Side-chain changes in a minibinder against the ascorbate-specific PTS system EIIA component

The target is the ascorbate-specific PTS system EIIA component from Negativicutes, possibly a single domain of it.

Target sequence: MFKELIAKQRVVFADGFDHWEDAIRAAAQPLLRDGAIEESYIDDMIASVNKFGPYIVIAPDVAMPHAQGGNGVKETSISFMKVNRPVSFSASSEHDARLLFVLASIDSNSHLDMLQALVAAISDDNILAQLPNTTCVADLQKMFA

Starting binder sequence: MVKVVMSVPEEDGVYVFLKDENGKIYYVFLPYQPDDDKTLEEIEQEALDKYENNPEDLTEVEV

The predicted pose of the binder on its target:
Amino acid sequence: MFKELIAKQRVVFADGFDHWEDAIRAAAQPLLRDGAIEESYIDDMIASVNKFGPYIVIAPDVAMPHAQGGNGVKETSISFMKVNRPVSFSASSEHDARLLFVLASIDSNSHLDMLQALVAAISDDNILAQLPNTTCVADLQKMFA
Amino acid sequence: MVKVVMSVPEEDGVYVFLKDENGKIYYVFLPYQPDDDKTLEEIEQEALDKYENNPEDLTEVEV
């Protein structure tokens, strides 16, 4: 997963955001740049958080912004962003996250495949402990050399 | 010993991913209606209960 993200330049590093909407937009930019998603998909991800709450916090320190259905998705894809200052998705600090994985899926089967790939990548306690310490692509390259 | 490592709420239910002490990963999809009054913690506990009582309901993730 991470070697492919690095090769496709789908990794973002940021210092912080005052608003979680801006974090989602920033994390999605590589996918928008590559034509994998349309702007409307980013709007739909933000609308989903407003509608359903901070459901996108899928593990401690990890958020996975995504929208239901495939509207505005051209290619099943994923991007990764590490934010130095945790992004707050609610008033509760349990919904703070430094690690954001934007997921765009054409269909349910590819969505499930990407979920399985993501859990395989983040279930390693050593990887999950080291990711928040990265500040640039070179740091990721060293982790996955 | 088994723990929840990732939970992904969807419009019609929740994928719950579990990791056992041997590092094997499993998931189950627990369907819920939008109006259900269950918390994510309650849904995760249901997945843990399935691991203990009905392990055949879970799917192993191949890595």
């Amino acid at each position: 997963m991470f070697k492919e993200l690095i090769a496709k330049q789908r990794v973002v590093f940021a210092d912080g955001f005052d608003h979680w909407e801006d974090a989602i937009r920033a994390a999605a930019q590589p996918l928008l740049r590559d034509g994998a998603i349309e702007e409307s998909y980013i709007d739909d991800m933000i609308a989903s958080v407003n509608k359903f709450g901070p459901y996108i916090v899928i593990a401690p320190d990890v958020a996975m912004p995504h929208a239901q259905g495939g509207n505005g998705v051209k290619e099943t894809s994923i991007s990764f962003m590490k934010v130095n200052r945790p992004v707050s998705f609610s008033a509760s600090s349990e919904h703070d996250a430094r690690l954001l994985f934007v997921l765009a899926s054409i269909d349910s089967n590819s969505h499930l495949d990407m979920l399985q790939a993501l859990v395989a990548a983040i279930s390693d306690d050593n990887i999950l402990a080291q990711l928040p310490n990265t500040t640039c692509v070179a740091d990721l390259q060293k982790m996955f050399a | 010993m088994v723990k929840v490592v990732m939970s992904v709420p969807e419009e019609d239910g929740v994928y719950v991913f579990l990791k056992d002490e041997n590092g094997k990963i499993y998931y189950v999809f627990l369907p819920y209606q939008p109006d259900d009054d269950k918390t994510l913690e309650e849904i995760e506990q249901e997945a843990l209960d399935k691991y203990e009582n009905n392990p055949e309901d879970l799917t192993e993730v191949e890595v």

All structures and effects on binding described here are computed predictions, not measurements.

(1) The first candidate makes Met6Asn, Glu10Tyr and Val63Ser in the starting binder, the initial template. On the binder's first strand, Met6 packs against target Ile58, Leu115, Leu118 and Val119, and Glu10 hydrogen-bonds to target His66, Gln68 and His111. The terminal Val63 touches target Ala120. All told, this variant is predicted to bind much more weakly. No reliable bound structure emerges. Losing hydrophobic packing and a polar network together is a plausible cause.

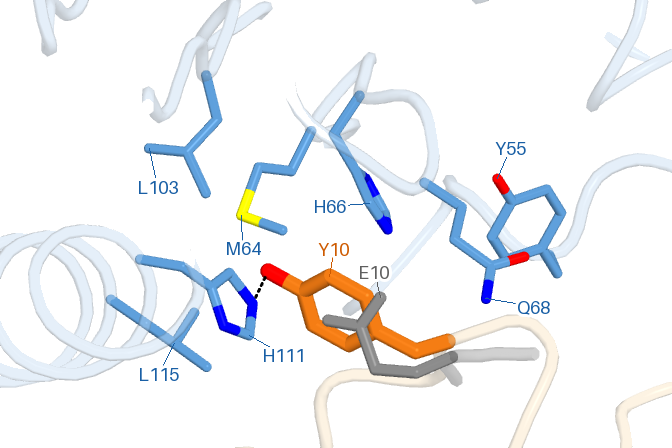
Glu10Tyr near target His66, Gln68 and His111, with the old side chain in gray, the new one in orange and target residues in blue. Each close-up shows one of several predicted models, with close polar atoms joined by dashes; the text follows the consensus of the predictions, so the two can differ.

(2) Lys3Arg and Pro9Leu both alter the first strand, where Lys3 grazes target Asp125 and Pro9 rests on target Tyr55. Predicted affinity improves, and this candidate becomes the template. Arg3 forms a salt bridge with Asp125, Leu9 reaches target Phe52 as well as Tyr55, and binder Met6 adds target Ile122. Arginine's long reach and broad charged group probably suit the aspartate, although the two changes cannot be credited separately.

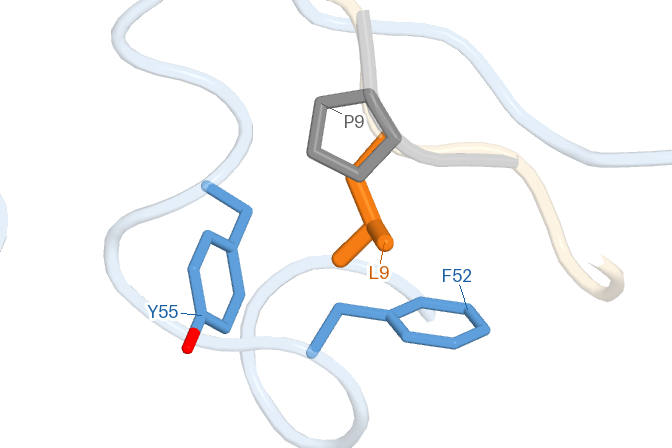
Pro9Leu beside target Phe52 and Tyr55.

(3) Glu10Gln removes the charge from the residue bonded to target His66, Gln68 and His111, while Leu40Lys alters a helix position with no stable target contact. The prediction flags a loss of affinity, and the template stands. Gln10 keeps only the bond to His111, and Lys40 brushes target Val57. A carboxylate, accepting hydrogen bonds at both oxygens, probably serves this polar cluster better than an amide.

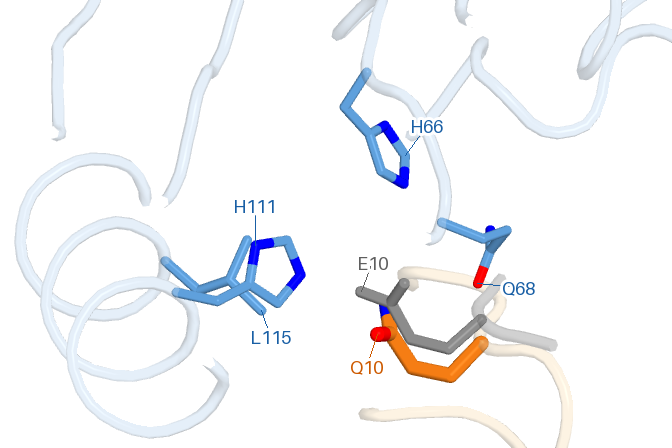
Glu10Gln with target His66, Gln68 and His111.

(4) This candidate combines Val8Tyr, Glu10Thr and Phe17Gln. Val8 sits against target Ile58, Met64 and Leu115, Glu10 bonds to the target's histidine cluster, and Phe17, on the second strand, covers target Leu115 and Val119. The computed strength of binding shrinks sharply, with no dependable placement on the target. Tyrosine may be too bulky, threonine too short and glutamine too polar, but their effects are not separable.

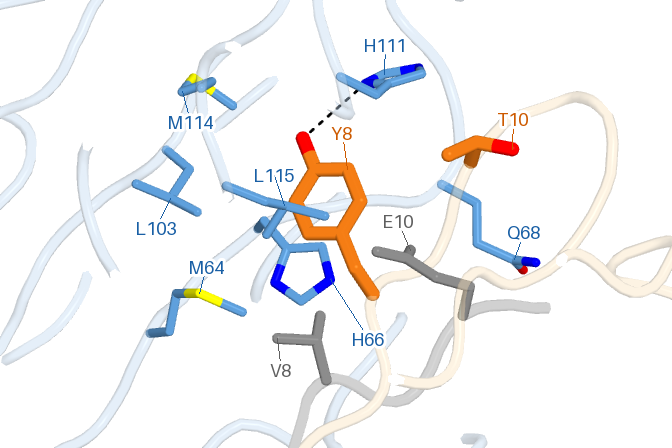
Val8Tyr and Glu10Thr near target Met64, His66, Gln68, His111 and Leu115.

(5) The changes are Glu11Asp, Leu40Thr and Glu62Tyr. The loop residue Glu11 lies against target Gln68, Leu40 has no lasting target contact, and Glu62 skims target Gln116. Overall, the variant is expected to bind more weakly. Asp11 still meets Gln68 and adds a backbone hydrogen bond, while Thr40 and Tyr62 make no stable target contact. Binder Tyr15 leaves target Leu115, but Arg3 and Val5 gain contacts, so the interface offers no clear explanation.

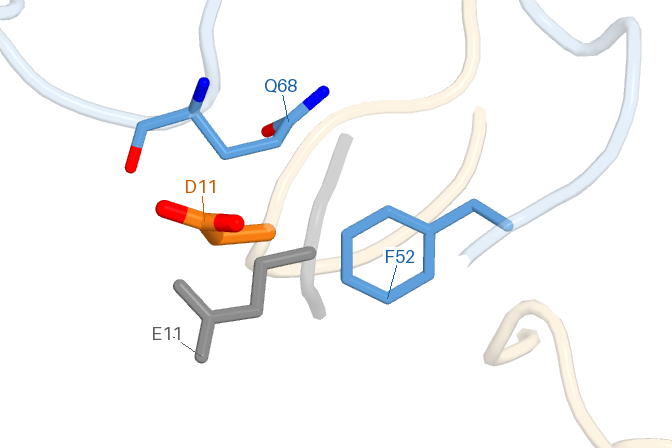
Glu11Asp near target Phe52 and Gln68.

(6) Glu11Ile alone puts a hydrophobic side chain at the loop position touching target Gln68. Predicted affinity is essentially retained, and the template is unchanged. Ile11 packs against Gln68 and hydrogen-bonds to it through the backbone. Such contacts need no particular charge, which may explain the tolerance.

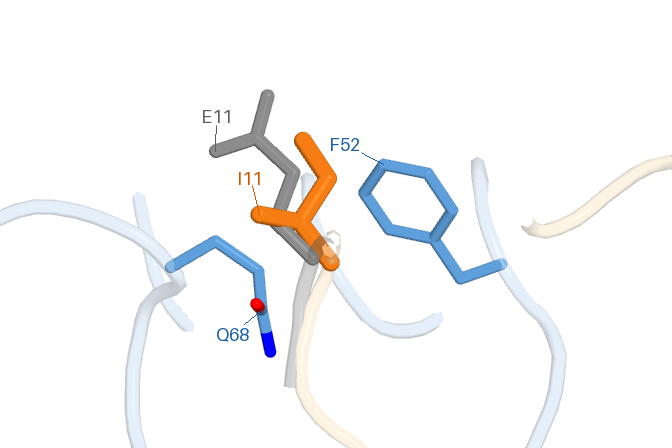
Glu11Ile near target Phe52 and Gln68.

(7) Arg3Gln, Val8His and Val61Ser replace, respectively, the salt bridge to target Asp125, the valine against target Ile58, Met64 and Leu115, and a loop contact with target Gln116. The model flags a large loss of affinity. His8 hydrogen-bonds to target His66 and His111, and Ser61 to Gln116, but Gln3 leaves Asp125. Binder Ser7 loses its backbone bond to Ile58, and Met6 loses target Leu118 and Ile122. The new polar bonds apparently cannot compensate for a poorly seated first strand.

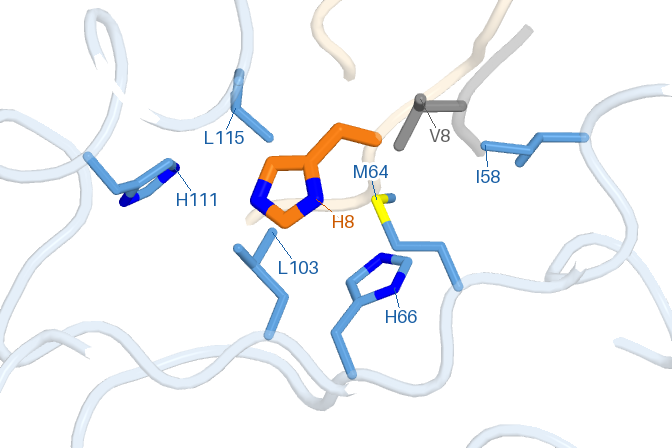
Val8His among target Ile58, Met64, His66, His111 and Leu115.

(8) Val5Asp changes a first-strand residue in light contact with target Ile58, Ala59 and Val119. For this variant, the predicted strength of binding falls. Asp5 hydrogen-bonds to target Ser123, but the neighbouring binder Met6 loses target Leu115 and Leu118. A charge at the edge of this hydrophobic patch probably disturbs packing worth more than the added bond.

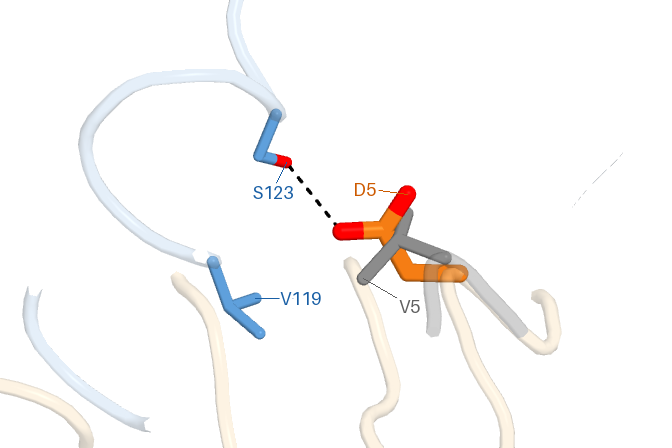
Val5Asp with target Val119 and Ser123.

(9) Ser7Leu and Tyr15Ser come together. Ser7 pairs backbone to backbone with target Ile58, and Tyr15, on the second strand, lies over target Leu112 and Leu115. Taken together, the changes are predicted to weaken binding greatly. Leu7 only grazes Ile58 and Ser15 only grazes Leu115, while binder Glu10 loses its bond to target His66. Both the broken backbone pairing and the missing aromatic cover probably contribute.

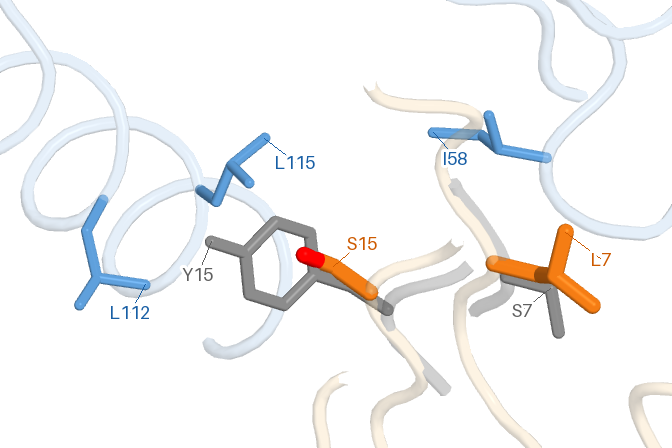
Tyr15Ser and Ser7Leu near target Ile58, Leu112 and Leu115.

(10) Val8Leu alone adds one carbon to the side chain lying against target Ile58, Met64 and Leu115. Predicted affinity is greatly diminished relative to the template. Leu8 keeps those partners and reaches target His66, but binder Met6 loses target Leu118. The site seems to fit a small, β-branched residue closely, consistent with the poor showing of the candidates carrying tyrosine or histidine here.

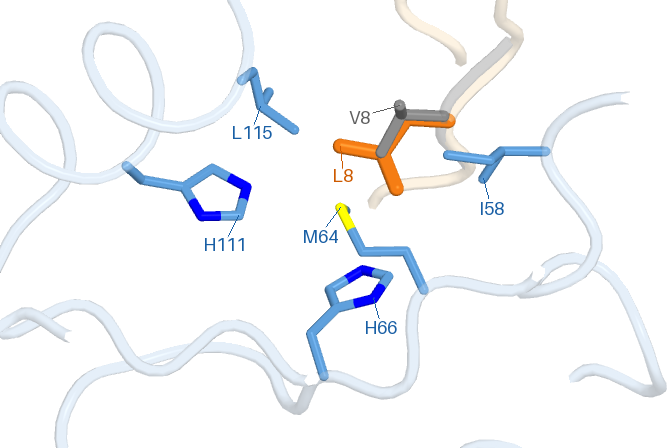
Val8Leu among target Ile58, Met64, His66 and Leu115.

(11) This candidate carries Arg3Gln, Met6Ala and Tyr27His. Arg3 pairs with target Asp125, Met6 spans target Ile58, Leu115, Leu118, Val119 and Ile122, and Tyr27, on the third strand, touches target Leu112. The prediction points to a loss of affinity. Gln3 has no stable partner, Ala6 reaches only Val119, and His27 shifts to target Gln116. An underfilled hydrophobic patch and the missing salt bridge are likely contributors.

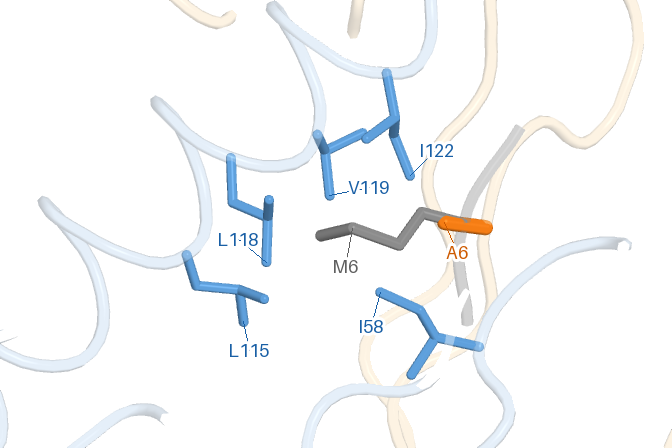
Met6Ala facing target Ile58, Leu115, Leu118, Val119 and Ile122.

(12) Phe17Lys and Val61Thr alter the ring on target Leu115 and Val119 and the loop residue on target Gln116. The expected strength of binding drops steeply, and the model cannot place the binder with confidence. Threonine resembles valine in shape, so the likelier cause is the exchange of an aromatic ring for a charge on a hydrophobic helix face.

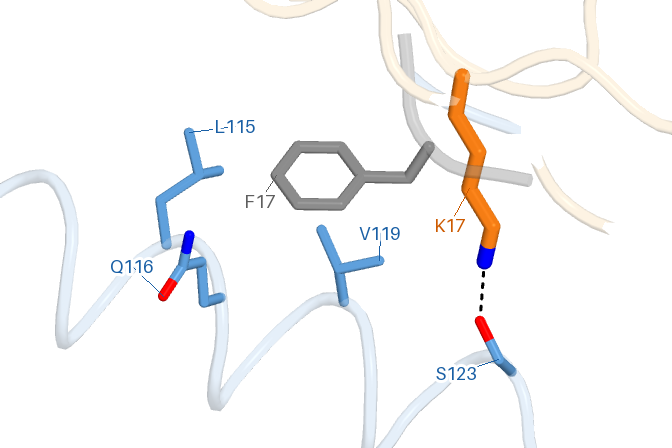
Phe17Lys near target Leu115, Gln116 and Val119.

(13) Phe17Leu and Ile25Val trim two hydrophobic residues. Phe17 contacts target Leu115 and Val119, and Ile25, on the third strand, also contacts Val119. In sum, the variant is predicted to bind far more weakly. Its bound arrangement is uncertain. Hydrophobic character alone appears insufficient, and position 17 may need the broad ring, although the change at 25 could contribute.

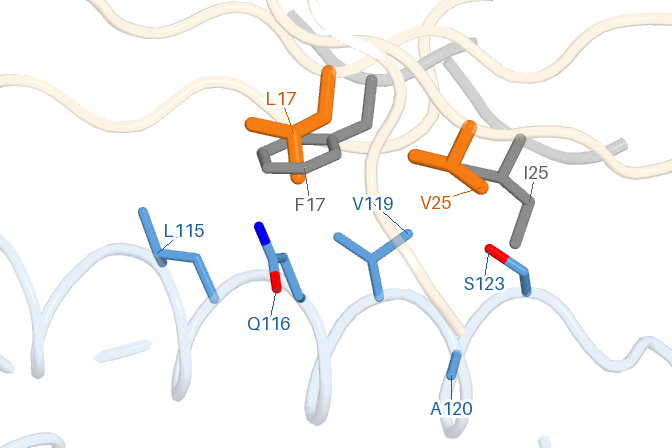
Phe17Leu and Ile25Val near target Leu115, Val119 and Ser123.

(14) The changes are Ile25Asn, Gln33Arg and Glu62Lys. Ile25 packs against target Val119, the loop residue Gln33 has no stable target contact, and Glu62 brushes target Gln116. Computed affinity improves, and all three changes enter the template. Asn25 keeps Val119 and hydrogen-bonds to target Ser123, Lys62 bonds to Gln116 through its backbone, and Arg33 stays off the interface. Binder Val5 also settles on target Val119 and Ile122, and Phe17 on Gln116. Adding polar bonds while preserving packing probably helps, though no change is isolated.

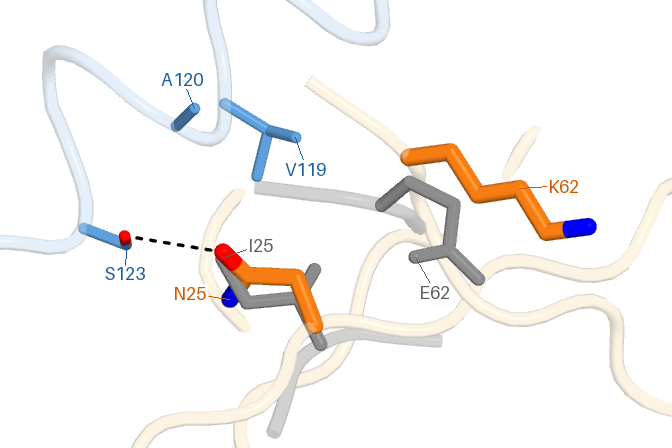
Ile25Asn and Glu62Lys, with target Val119, Ala120 and Ser123.

(15) Arg3Leu, Leu9Phe and Lys19Ser replace the salt bridge to target Asp125, a contact with target Tyr55, and a second-strand hydrogen bond to the backbone of target Ser123. The model flags reduced affinity. Leu3 and Ser19 no longer engage the target, and Phe9 finds only Tyr55, as leucine did. The loss of both polar links to this end of the target helix is the likely reason.

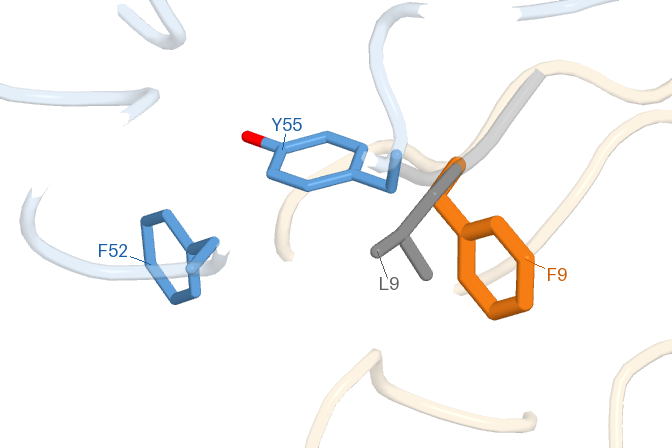
Leu9Phe beside target Phe52 and Tyr55.

(16) This candidate combines Arg3Met, Glu10His and Phe17Leu. Arg3 pairs with target Asp125, Glu10 bonds to target His66, Gln68 and His111, and Phe17 covers target Leu115, Gln116 and Val119. The predicted strength of binding declines severely, and no trustworthy complex results. Removing a salt bridge, the carboxylate and the broad ring at once probably leaves too little to hold the binder in place.

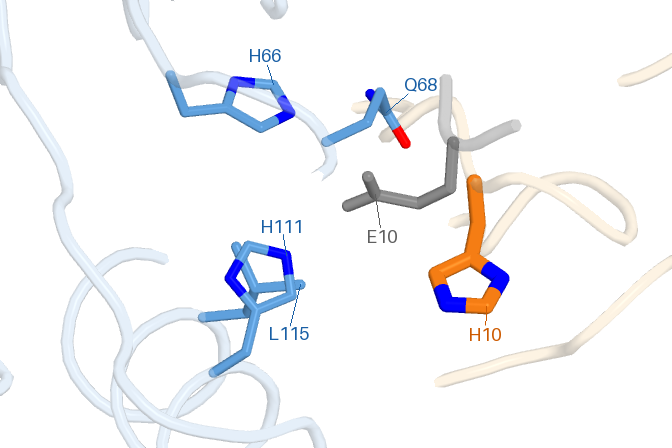
Glu10His, laid onto the template's bound position, near target His66, Gln68 and His111.

(17) Leu9Phe is paired with Tyr27Asp. Leu9 touches target Tyr55, and Tyr27 lies across target Leu112 and Gln116. All told, the variant is expected to bind much more weakly. Phe9 keeps Tyr55, but Asp27 only skims Gln116. Binder Tyr15 loses target Leu115, Phe17 loses Gln116, and Asn25 loses its bond to target Ser123. This suggests that Tyr27 helps seat the binder's sheet on the target helix, although a cost from Phe9 is not excluded.

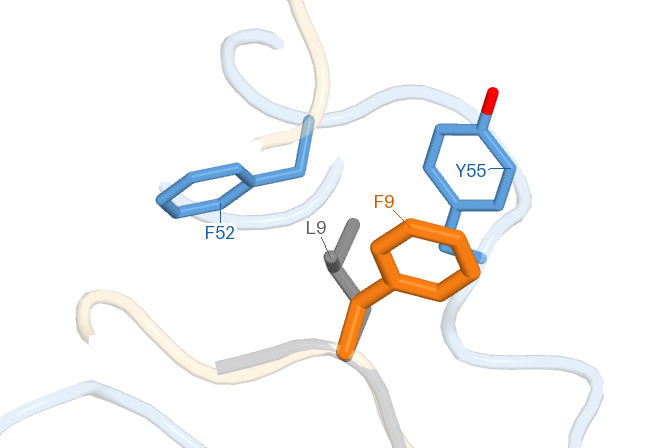
Leu9Phe with target Phe52 and Tyr55.

(18) Leu9Gln alone makes the residue on target Tyr55 polar. Predicted affinity improves, and the change joins the template. Gln9 lightly touches target Tyr55, His66 and Gln68, and binder Glu11 gains contact with target Phe52. Glutamine may suit this partly polar edge better than leucine, but such faint contacts do not fully explain the gain.

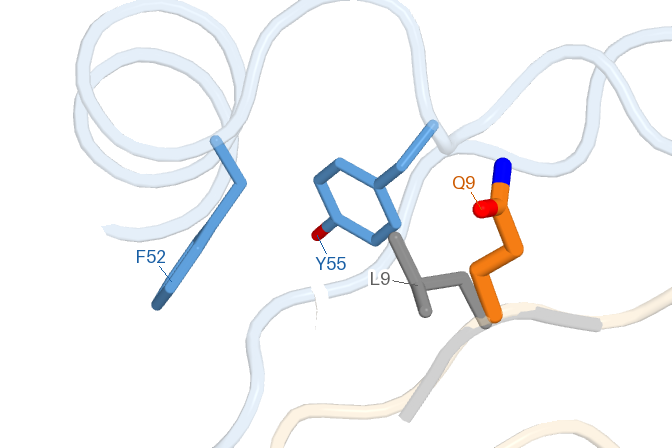
Leu9Gln beside target Phe52 and Tyr55.

(19) Glu11Asp, Pro34Lys and Val63Pro all lie outside the binder's strands and helix. Glu11 contacts target Phe52 and Gln68, Pro34 contacts Phe52, and Val63 contacts target Ala120. The prediction indicates little or no effect on affinity, and the template stands. Asp11 keeps only its packing on Gln68 and Pro63 leaves the target, while Lys34 reaches both Phe52 and target Tyr55, and binder Gln9 and Glu10 gain packing. These peripheral gains and losses appear to cancel.

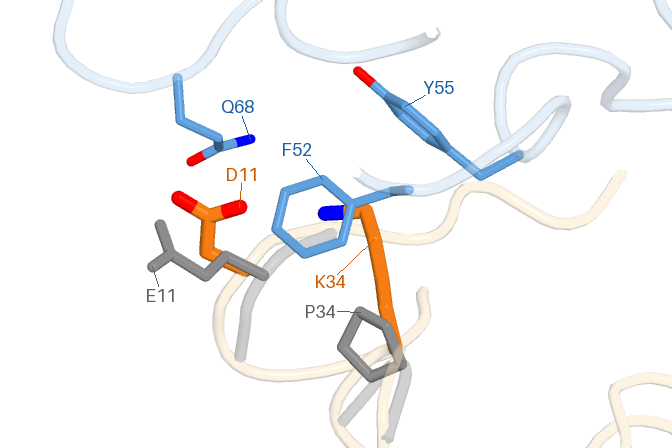
Glu11Asp and Pro34Lys near target Phe52, Tyr55 and Gln68.

The best design is candidate 18, which differs from the start by Lys3Arg, Pro9Gln, Ile25Asn, Gln33Arg and Glu62Lys. It is predicted to bind far better than the starting binder, with a confidently modelled interface.

Final binder sequence: MVRVVMSVQEEDGVYVFLKDENGKNYYVFLPYRPDDDKTLEEIEQEALDKYENNPEDLTEVKV

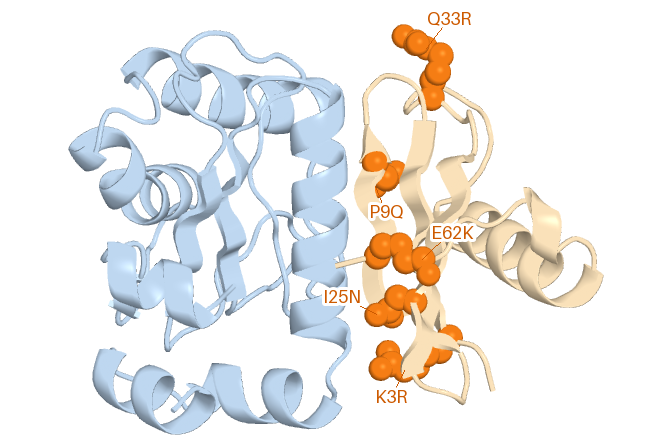
The whole final complex, with the target in pale blue, the binder in pale orange and the side chains that differ from the start as orange spheres.

The predictions favor a binder that covers the target's hydrophobic helix face, from Leu112 to Ile122, and pairs backbone to backbone with target Ile58 through binder Ser7. On that first strand they favor an uncharged, nonpolar residue at 5, a long hydrophobic one such as methionine at 6, and a small valine at 8. Aromatic rings at binder positions 15, 17 and 27 complete the cover.

Around this core, the favored binder residues are polar: Glu10 for target His66, Gln68 and His111, Arg3 for target Asp125, Lys19 and Asn25 for target Ser123, and Gln9 near target Tyr55. Position 11 is tolerant. Many of these preferences rest on combined changes; the evidence at 5, 8, 9 and 11 includes single ones.

The predictions argue against enlarging position 8, placing a negative charge at 5, shrinking the aromatic residues and removing the carboxylate at 10. New hydrogen bonds accompany better predicted binding where the hydrophobic packing survives, and weaker predicted binding where they come at its expense.